Q: The target is ribosome hibernation promoting factor from Planctomycetota.

Target sequence: MSALENITIVARHLEITEAIKNYALQKAQKIKKFFEWILQIQVTLDIDGDNSHRAEMIVSVSRGPAMVAVASNPDMYRSIDLVVDKIEAQLKKHKGKIQTKIVRRKKPSTTETEGLESGAGA

Starting minibinder: GVEYLDLPDDGVTVAYIPDVAELYIIFLQNGQRRFIRFKADRRTGALRKTRANGSLSRRRIKRYVRAFVREYPDQGLKVILLDQ

Predicted structure:
């Protein structure tokens, strides 16, 4: 485990500016602040072809599967924005599952419907 | 989207991203979250390792891929690991 607050920004096959690194870090820090059950965020910034920059984000959480998203764009800032949006959508869906498990243990309103309403984002 | 298989007894997540035909095996190794990424051939369903920051035996990889294929047969993946 890195000692850097469990957020790792890695560049592969390119040198990134401090601006791009800080942009990715600020986005990851905001996500981690909003979803306290996140254990680790790994961001990889890479080249995915001619004029194509890839952002990959892997998020590990305290309960449930790890989450992954990828996005590519000619502009690395756009790739970071897109991959963050994809991860946020997954984190919001997962938040509903976590809240359901925590709350429903005390007041099971159903006999065996957890599977029927898995991820019920409603 | 991403199709997920959670194998909590093993501390493993298998994730497949159909849009880019990439499969991830995400696991705990030496106290850290590691991964192995594969590219899937859309015609054959075979998997080629493209990146990893950890390692698993070929047998464990096949076991996790097999579990994923059983859960998501419509994704067209096969338990075929290409060299490289």
């Amino acid at each position: 485990m890195s000692a850097l607050e469990n957020i790792t920004i890695v560049a592969r096959h390119l040198e990134i500016t401090e601006a791009i690194k800080n942009y990715a870090l600020q986005k990851a820090q905001k996500i981690k602040k909003f979803f306290e059950w996140i254990l680790q965020i790994q961001v990889t910034l890479d080249i995915d072809g001619d004029n194509s920059h890839r952002a990959e984000m892997i998020v590990s959480v305290s309960r449930g599967p790890a989450m992954v998203a990828v996005a590519s764009n000619p502009d690395m800032y756009r790739s970071i924005d897109l991959v963050v949006d994809k991860i946020e959508a997954q984190l919001k869906k997962h938040k509903g599952k976590i809240q359901t498990k925590i709350v429903r243990r005390k007041k099971p309103s159903t006999t065996e419907t957890e599977g029927l309403e898995s991820g019920a984002g409603a | 989207g991403v199709e997920y298989l959670d194998l909590p007894d093993d501390g493993v997540t298998v994730a497949y991203i159909p849009d880019v035909a990439e499969l991830y095996i995400i696991f705990l190794q030496n106290g850290q979250r590691r991964f192995i990424r594969f590219k899937a051939d859309r015609r054959t369903g075979a998997l080629r390792k493209t990146r990893a920051n950890g390692s698993l035996s070929r047998r464990r990889i096949k076991r996790y891929v097999r579990a994923f294929v059983r859960e998501y047969p419509d994704q067209g993946l096969k338990v075929i690991l290409l060299d490289q």

A: All structures and outcomes discussed here come from computation, not from laboratory measurement.

Q: How does Tyr4→Glu + Ile17→Thr in the binder compare with the starting design?

A: It is predicted to underperform by a wide margin. Originally, Tyr4 lies against target Met67 and Gln90 and hydrogen-bonds to Gln90 and the Val68 backbone, while Ile17 covers target Val68 and Val70. The mutant cannot be placed reliably on the target. Losing nonpolar surface may be the cause, but neither substitution can be singled out.

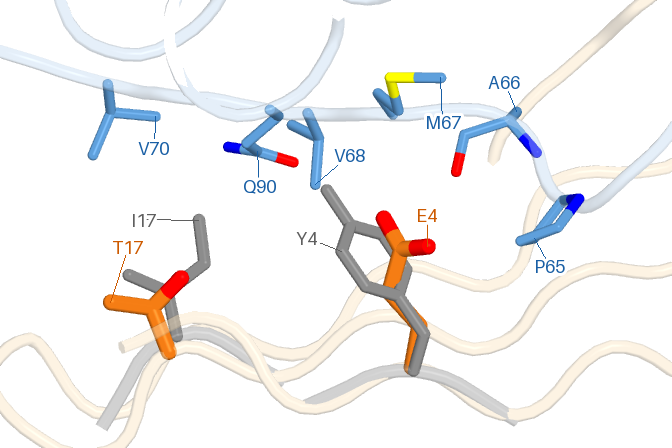
Tyr4→Glu + Ile17→Thr is overlaid on the earlier pose, with old side chains gray, new ones orange, and target residues including Met67, Val68, Val70 and Gln90 blue. Throughout, dashed lines are the polar contacts of just the one model drawn; the text follows the consensus of the predictions, so the two can differ.

Q: Would Asp6→Asn be a stronger or a weaker candidate?

A: Weaker, the prediction suggests. Both side chains rest on target Pro65 from the binder's first strand. Asn6 adds backbone hydrogen bonds with target Lys101 and Val103, and binder Pro8 reaches target Ile102. These gains don't explain the decline, though the lost negative charge may matter.

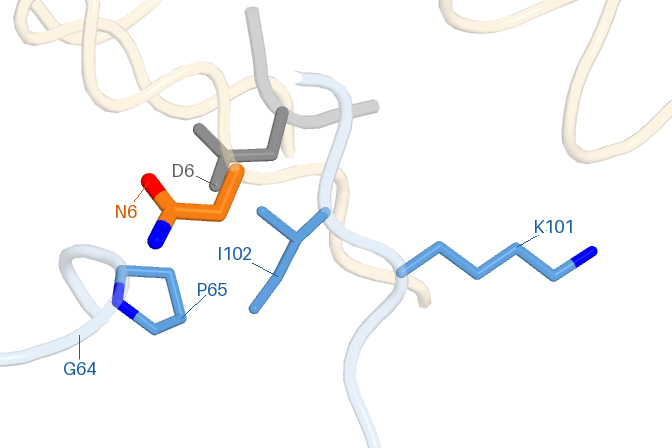
Asp6→Asn is shown with target Pro65, Lys101 and Ile102.

Q: How would Thr13→Ile + Ile17→Leu change engagement with the target?

A: It is expected to weaken engagement greatly, with no dependable bound arrangement. Thr13, on the second strand, touches target Pro65 and Ala66 and hydrogen-bonds to the Ala66 backbone. Isoleucine has no hydroxyl for that bond, and leucine changes the shape offered to target Val68 and Val70. Either could be responsible.

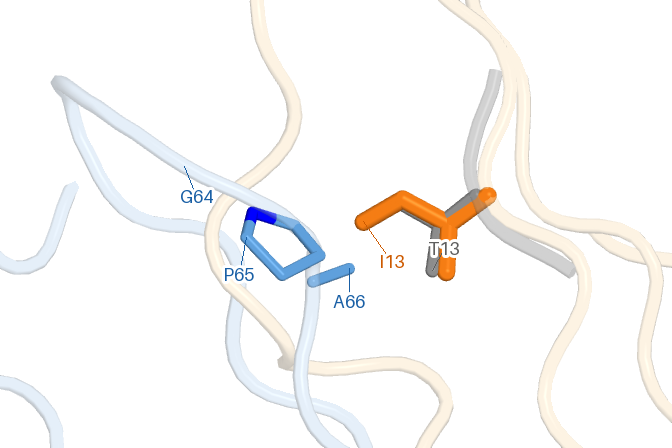
Thr13→Ile is overlaid on the earlier pose beside target Gly64, Pro65 and Ala66.

Q: How does Ile26→Asn measure up to the incumbent, still the starting design?

A: It probably falls far short. Ile26, on the third strand, contacts target Ala66, and with asparagine there is no convincing model of the complex. A polar amide is likely a poor fit against this nonpolar spot.

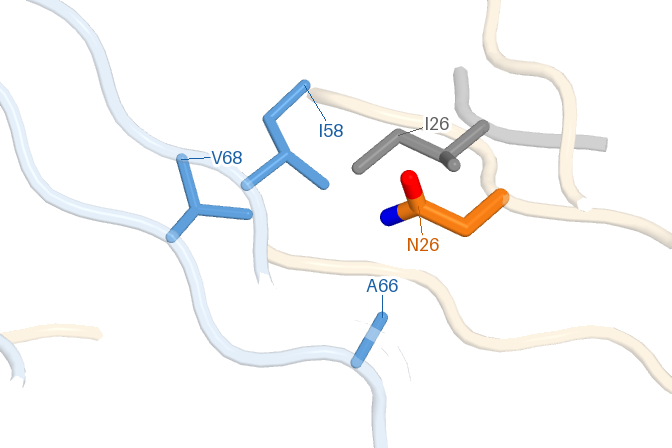
Ile26→Asn appears with target Ile58, Ala66 and Val68.

Q: Is Tyr4→Asn a stronger or a weaker candidate?

A: Neither; it is predicted to be about equivalent, so the incumbent stays. Asn4 gives up tyrosine's contacts with target Met67, Val68 and Gln90 and settles against Pro65. The ring thus seems dispensable, suggesting that the first mutant suffered from the new charge, from Thr17, or from both.

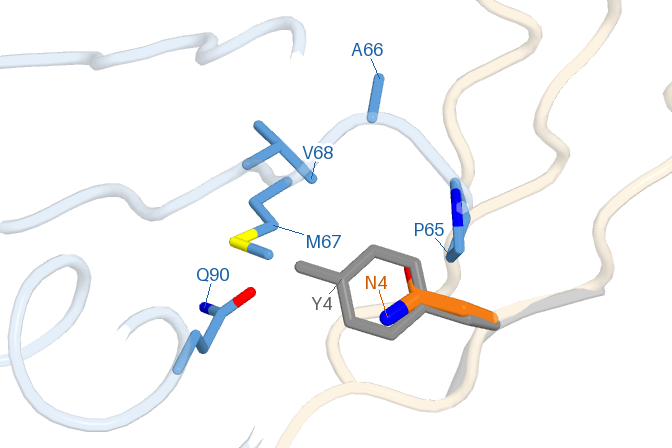
Tyr4→Asn is shown among target Pro65, Met67, Val68 and Gln90.

Q: What does Tyr24→Val do to engagement?

A: It sharply weakens predicted engagement, leaving no trustworthy pose. From the third strand, Tyr24 hydrogen-bonds to target Arg54 and Glu56 and lies across Glu56, Ile58 and Val68. Tyrosine can span neighbouring charged and nonpolar patches, whereas valine lacks the hydroxyl and presumably the reach.

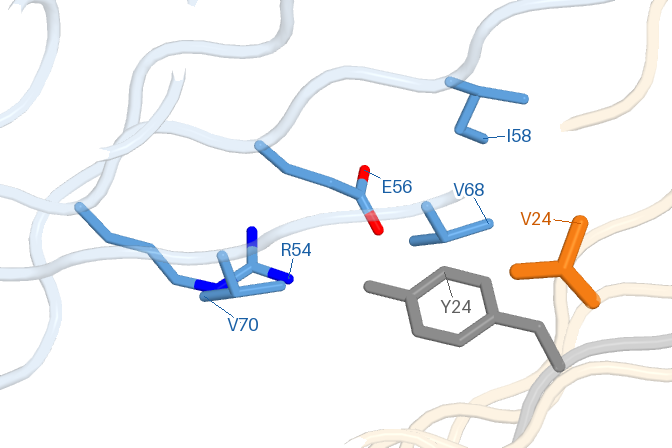
Tyr24→Val is shown facing target Arg54, Glu56, Ile58 and Val68.

Q: How does Glu22→Phe + Gly31→Tyr compare with the incumbent?

A: It probably outperforms it, and becomes the new incumbent. On the third strand, Glu22's salt bridge to target Arg54 gives way to Phe22 lying against that arginine, a common arrangement for aromatic rings. Binder Ile17 gains target Ala69, while binder Tyr24 loses its bond to Arg54. Loop position 31 has no consistent target contact before or after. Neither substitution can take the credit alone.

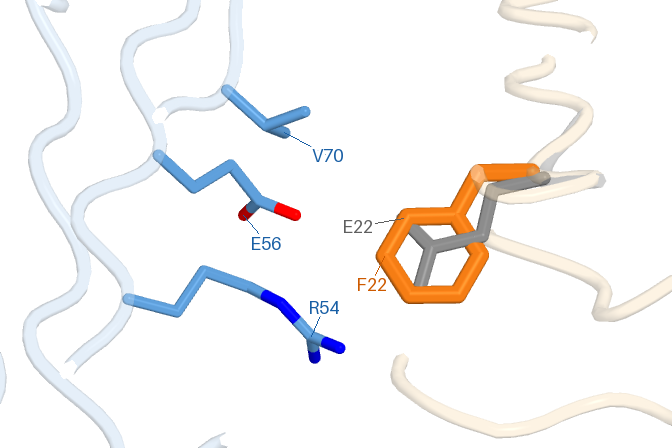
Glu22→Phe is shown with target Arg54, Glu56 and Val70, the old binder overlaid on the new pose.

Q: Would Arg33→Met make a stronger or a weaker candidate?

A: Stronger, by prediction, and it is carried forward. This fourth-strand position keeps its backbone hydrogen bonds to target Gln40 and Gln42, and its packing extends from Gln40 and Ser60 to include Gln42, Ile58 and Val59. The binder shifts, and its Tyr31 backbone now bonds to target Gln40. A flexible, uncharged side chain plausibly fits this partly nonpolar surface better than arginine.

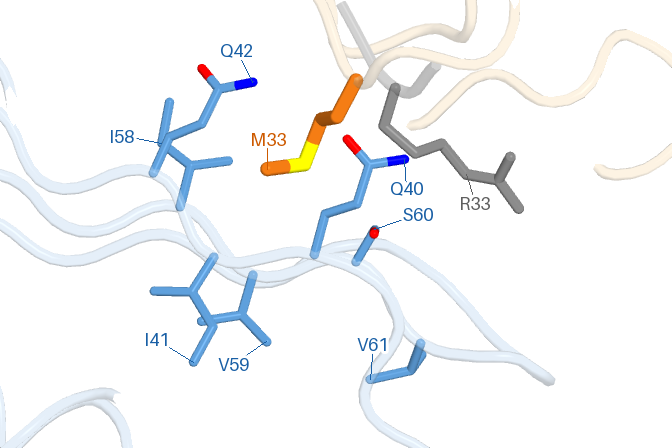
Arg33→Met appears with target Gln40, Gln42, Ile58, Val59 and Ser60.

Q: How would Ile17→Gly alter engagement?

A: It weakens modelled engagement. Ile17 covers target Val68, Ala69 and Val70, while glycine holds no lasting contact. Binder Tyr4 picks up target Pro65, but binder Tyr31 loses its bond to Gln40. Glycine likely leaves a nonpolar patch uncovered and may also loosen the second strand.

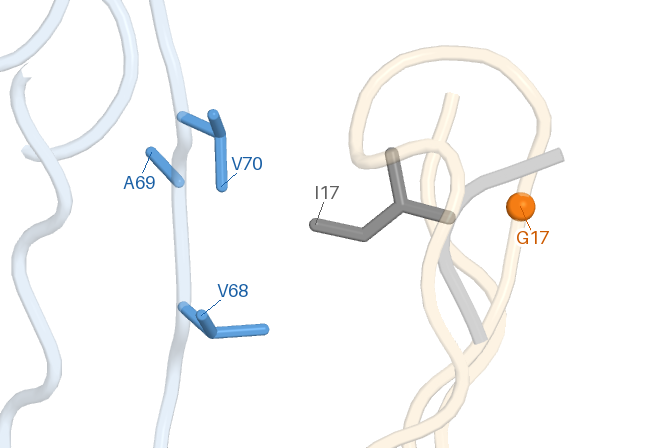
Ile17→Gly is shown opposite target Val68, Ala69 and Val70.

Q: How does Tyr4→Leu + Phe22→Tyr fare against the incumbent?

A: It probably matches it, and is not adopted. Leu4 trades tyrosine's contacts for target Pro65, as asparagine does. Tyr22 stays against target Arg54 and adds a hydrogen bond to it. Meanwhile, binder Val20 leaves target Val70, and binder Arg51 loses a hydrogen bond to target Thr44. The gains and losses may cancel, or simply matter little.

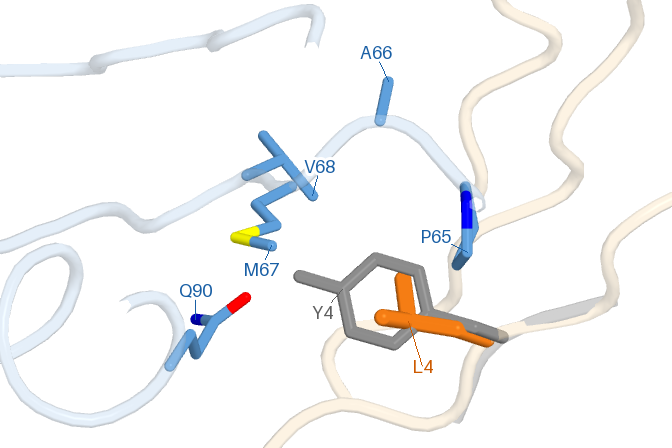
Tyr4→Leu is shown with target Pro65, Met67, Val68 and Gln90.

Q: Is Phe22→Glu + Ala67→Arg stronger or weaker?

A: Neither; it computes as about equivalent, and the incumbent stands. Glu22 restores the salt bridge to target Arg54, and binder Tyr24 regains its bond there. Binder Ile17 and Arg51 lose packing against target Ala69 and Thr44, respectively. The binder's position 67, in its helix, has no persistent target contact either way. Phe22 therefore looks nonessential here, hinting that Tyr31 contributes to the earlier gain, though no mutant isolates it.

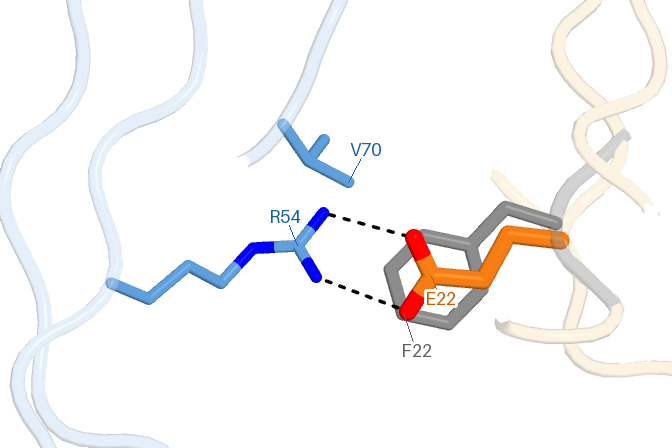
Phe22→Glu appears beside target Arg54 and Val70.

Q: How would Thr13→Trp + Phe22→Gln affect engagement?

A: It is predicted to weaken it greatly. Trp13 still touches target Pro65 but loses both packing and hydrogen bonding with Ala66. Gln22 hydrogen-bonds to target Arg54 in place of ring packing, and binder Tyr24 bonds there too. Binder Tyr4, Ile17 and Ile26 lose packing with target Gln90, Ala69 and Ile58, respectively. Since position 22 seems tolerant, the bulky tryptophan is the likelier cause.

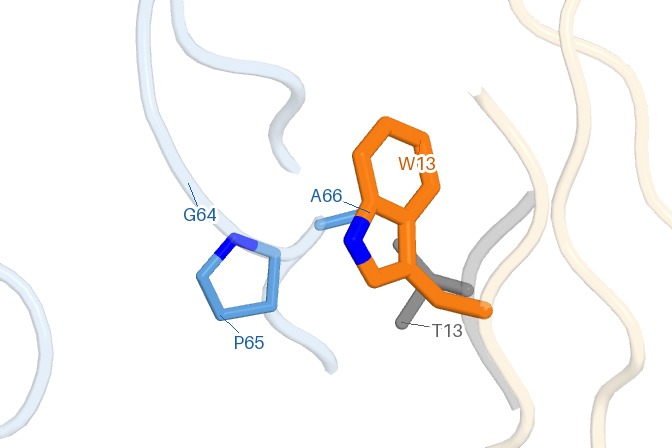
Thr13→Trp is shown beside target Gly64, Pro65 and Ala66.

Q: How does Thr13→Gln alone compare with the incumbent?

A: It probably does far worse. Gln13 keeps the contacts with target Pro65 and Ala66, including the hydrogen bond, so these don't explain the drop. Elsewhere, binder Ile26 loses target Ile58, and binder Tyr31 its bond to Gln40. Perhaps only a compact polar residue can meet this target loop without disturbing the interface, which would also fit the isoleucine and tryptophan mutants.

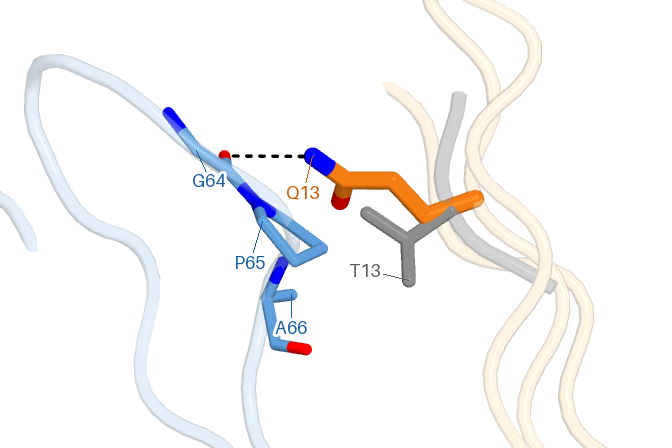
Thr13→Gln appears with target Gly64, Pro65 and Ala66.

Q: Would Met33→Phe + Arg51→Tyr be stronger or weaker?

A: Neither; the two designs are predicted to be about level, so the incumbent remains. Phe33 keeps target Gln40 and Ser60 and adds Leu39, but loses Gln42, Ile58 and Val59. On the fifth strand, Tyr51 gives up target Thr44 and a salt bridge to Glu56, but bonds to Gln42 and rests on Arg12 without a like charge. Binder Ala15 and Phe35 gain target Val68 and Gln42, respectively, while binder Tyr31 loses its bond to Gln40. These trades may offset one another.

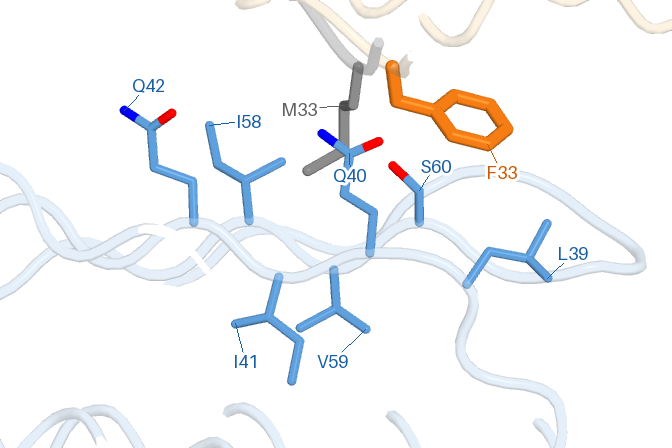
Met33→Phe is shown with target Leu39, Gln40, Gln42, Ile58 and Ser60.

Q: What would Ala15→Leu do to engagement?

A: It is expected to weaken it severely. Ala15, on the second strand, only grazes target Val68. Leucine contacts both Met67 and Val68, but the binder moves, and its Tyr4 loses target Met67 and the hydrogen bonds to Val68 and Gln90. Because other mutants do without those contacts, the likelier problem is extra bulk forcing a poorer overall fit.

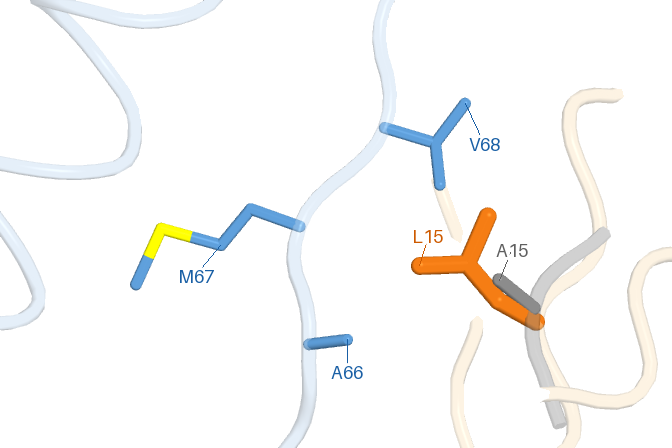
Ala15→Leu is shown opposite target Ala66, Met67 and Val68.

Q: How does Val20→Phe compare with the incumbent?

A: It probably performs about the same, and is not kept. This loop residue extends its contact from target Val70 to Ala71 and Ser72, and binder Phe22 also reaches Val70. The added contacts bring no evident benefit, perhaps because they lie at the rim of the site.

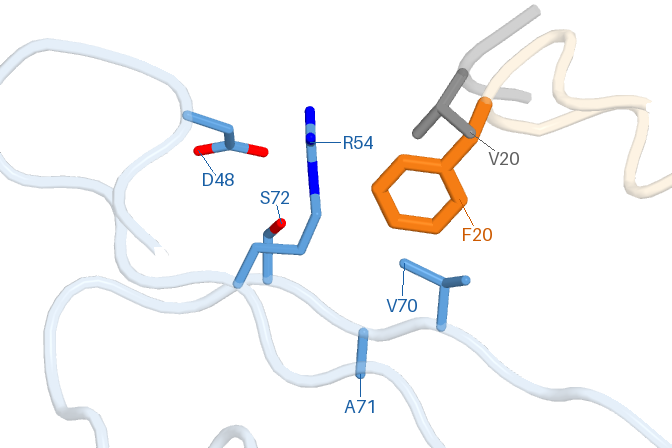
Val20→Phe appears with target Val70, Ala71 and Ser72.

Q: Which design is best overall?

A: The one carrying Glu22→Phe + Gly31→Tyr + Arg33→Met. It is predicted to be far better than the start, with a confidently modelled interface.

Final sequence: GVEYLDLPDDGVTVAYIPDVAFLYIIFLQNYQMRFIRFKADRRTGALRKTRANGSLSRRRIKRYVRAFVREYPDQGLKVILLDQ

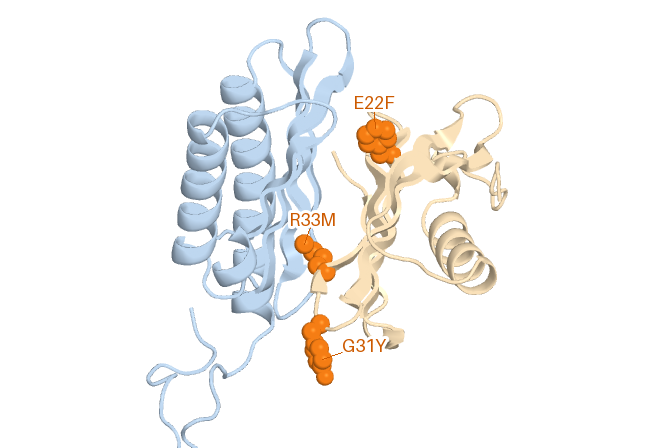
The final complex shows the target in pale blue and the binder in pale orange, with side chains that differ from the start as orange spheres.

Q: What does this target want from a binder?

A: The predictions favor strands that cover the nonpolar surface around target Ile58, Ala66, Val68 and Val70. On the binder, that means hydrophobic side chains like isoleucine at 17 and 26, a tyrosine at 24 that also bonds to target Glu56, a compact threonine at 13 for the target's Ala66 backbone, and a small residue at 15. Methionine is preferred to arginine at 33, the only gain traced to a single substitution, and aspartate to asparagine at 6. Binder positions 4, 20 and 22 appear more forgiving.

The predictions disfavor larger residues at 13 or 15, stripping back 17 or 24, and a polar amide at 26. Extra contacts alone do not signal a better design; they seem to help only when the central fit is preserved.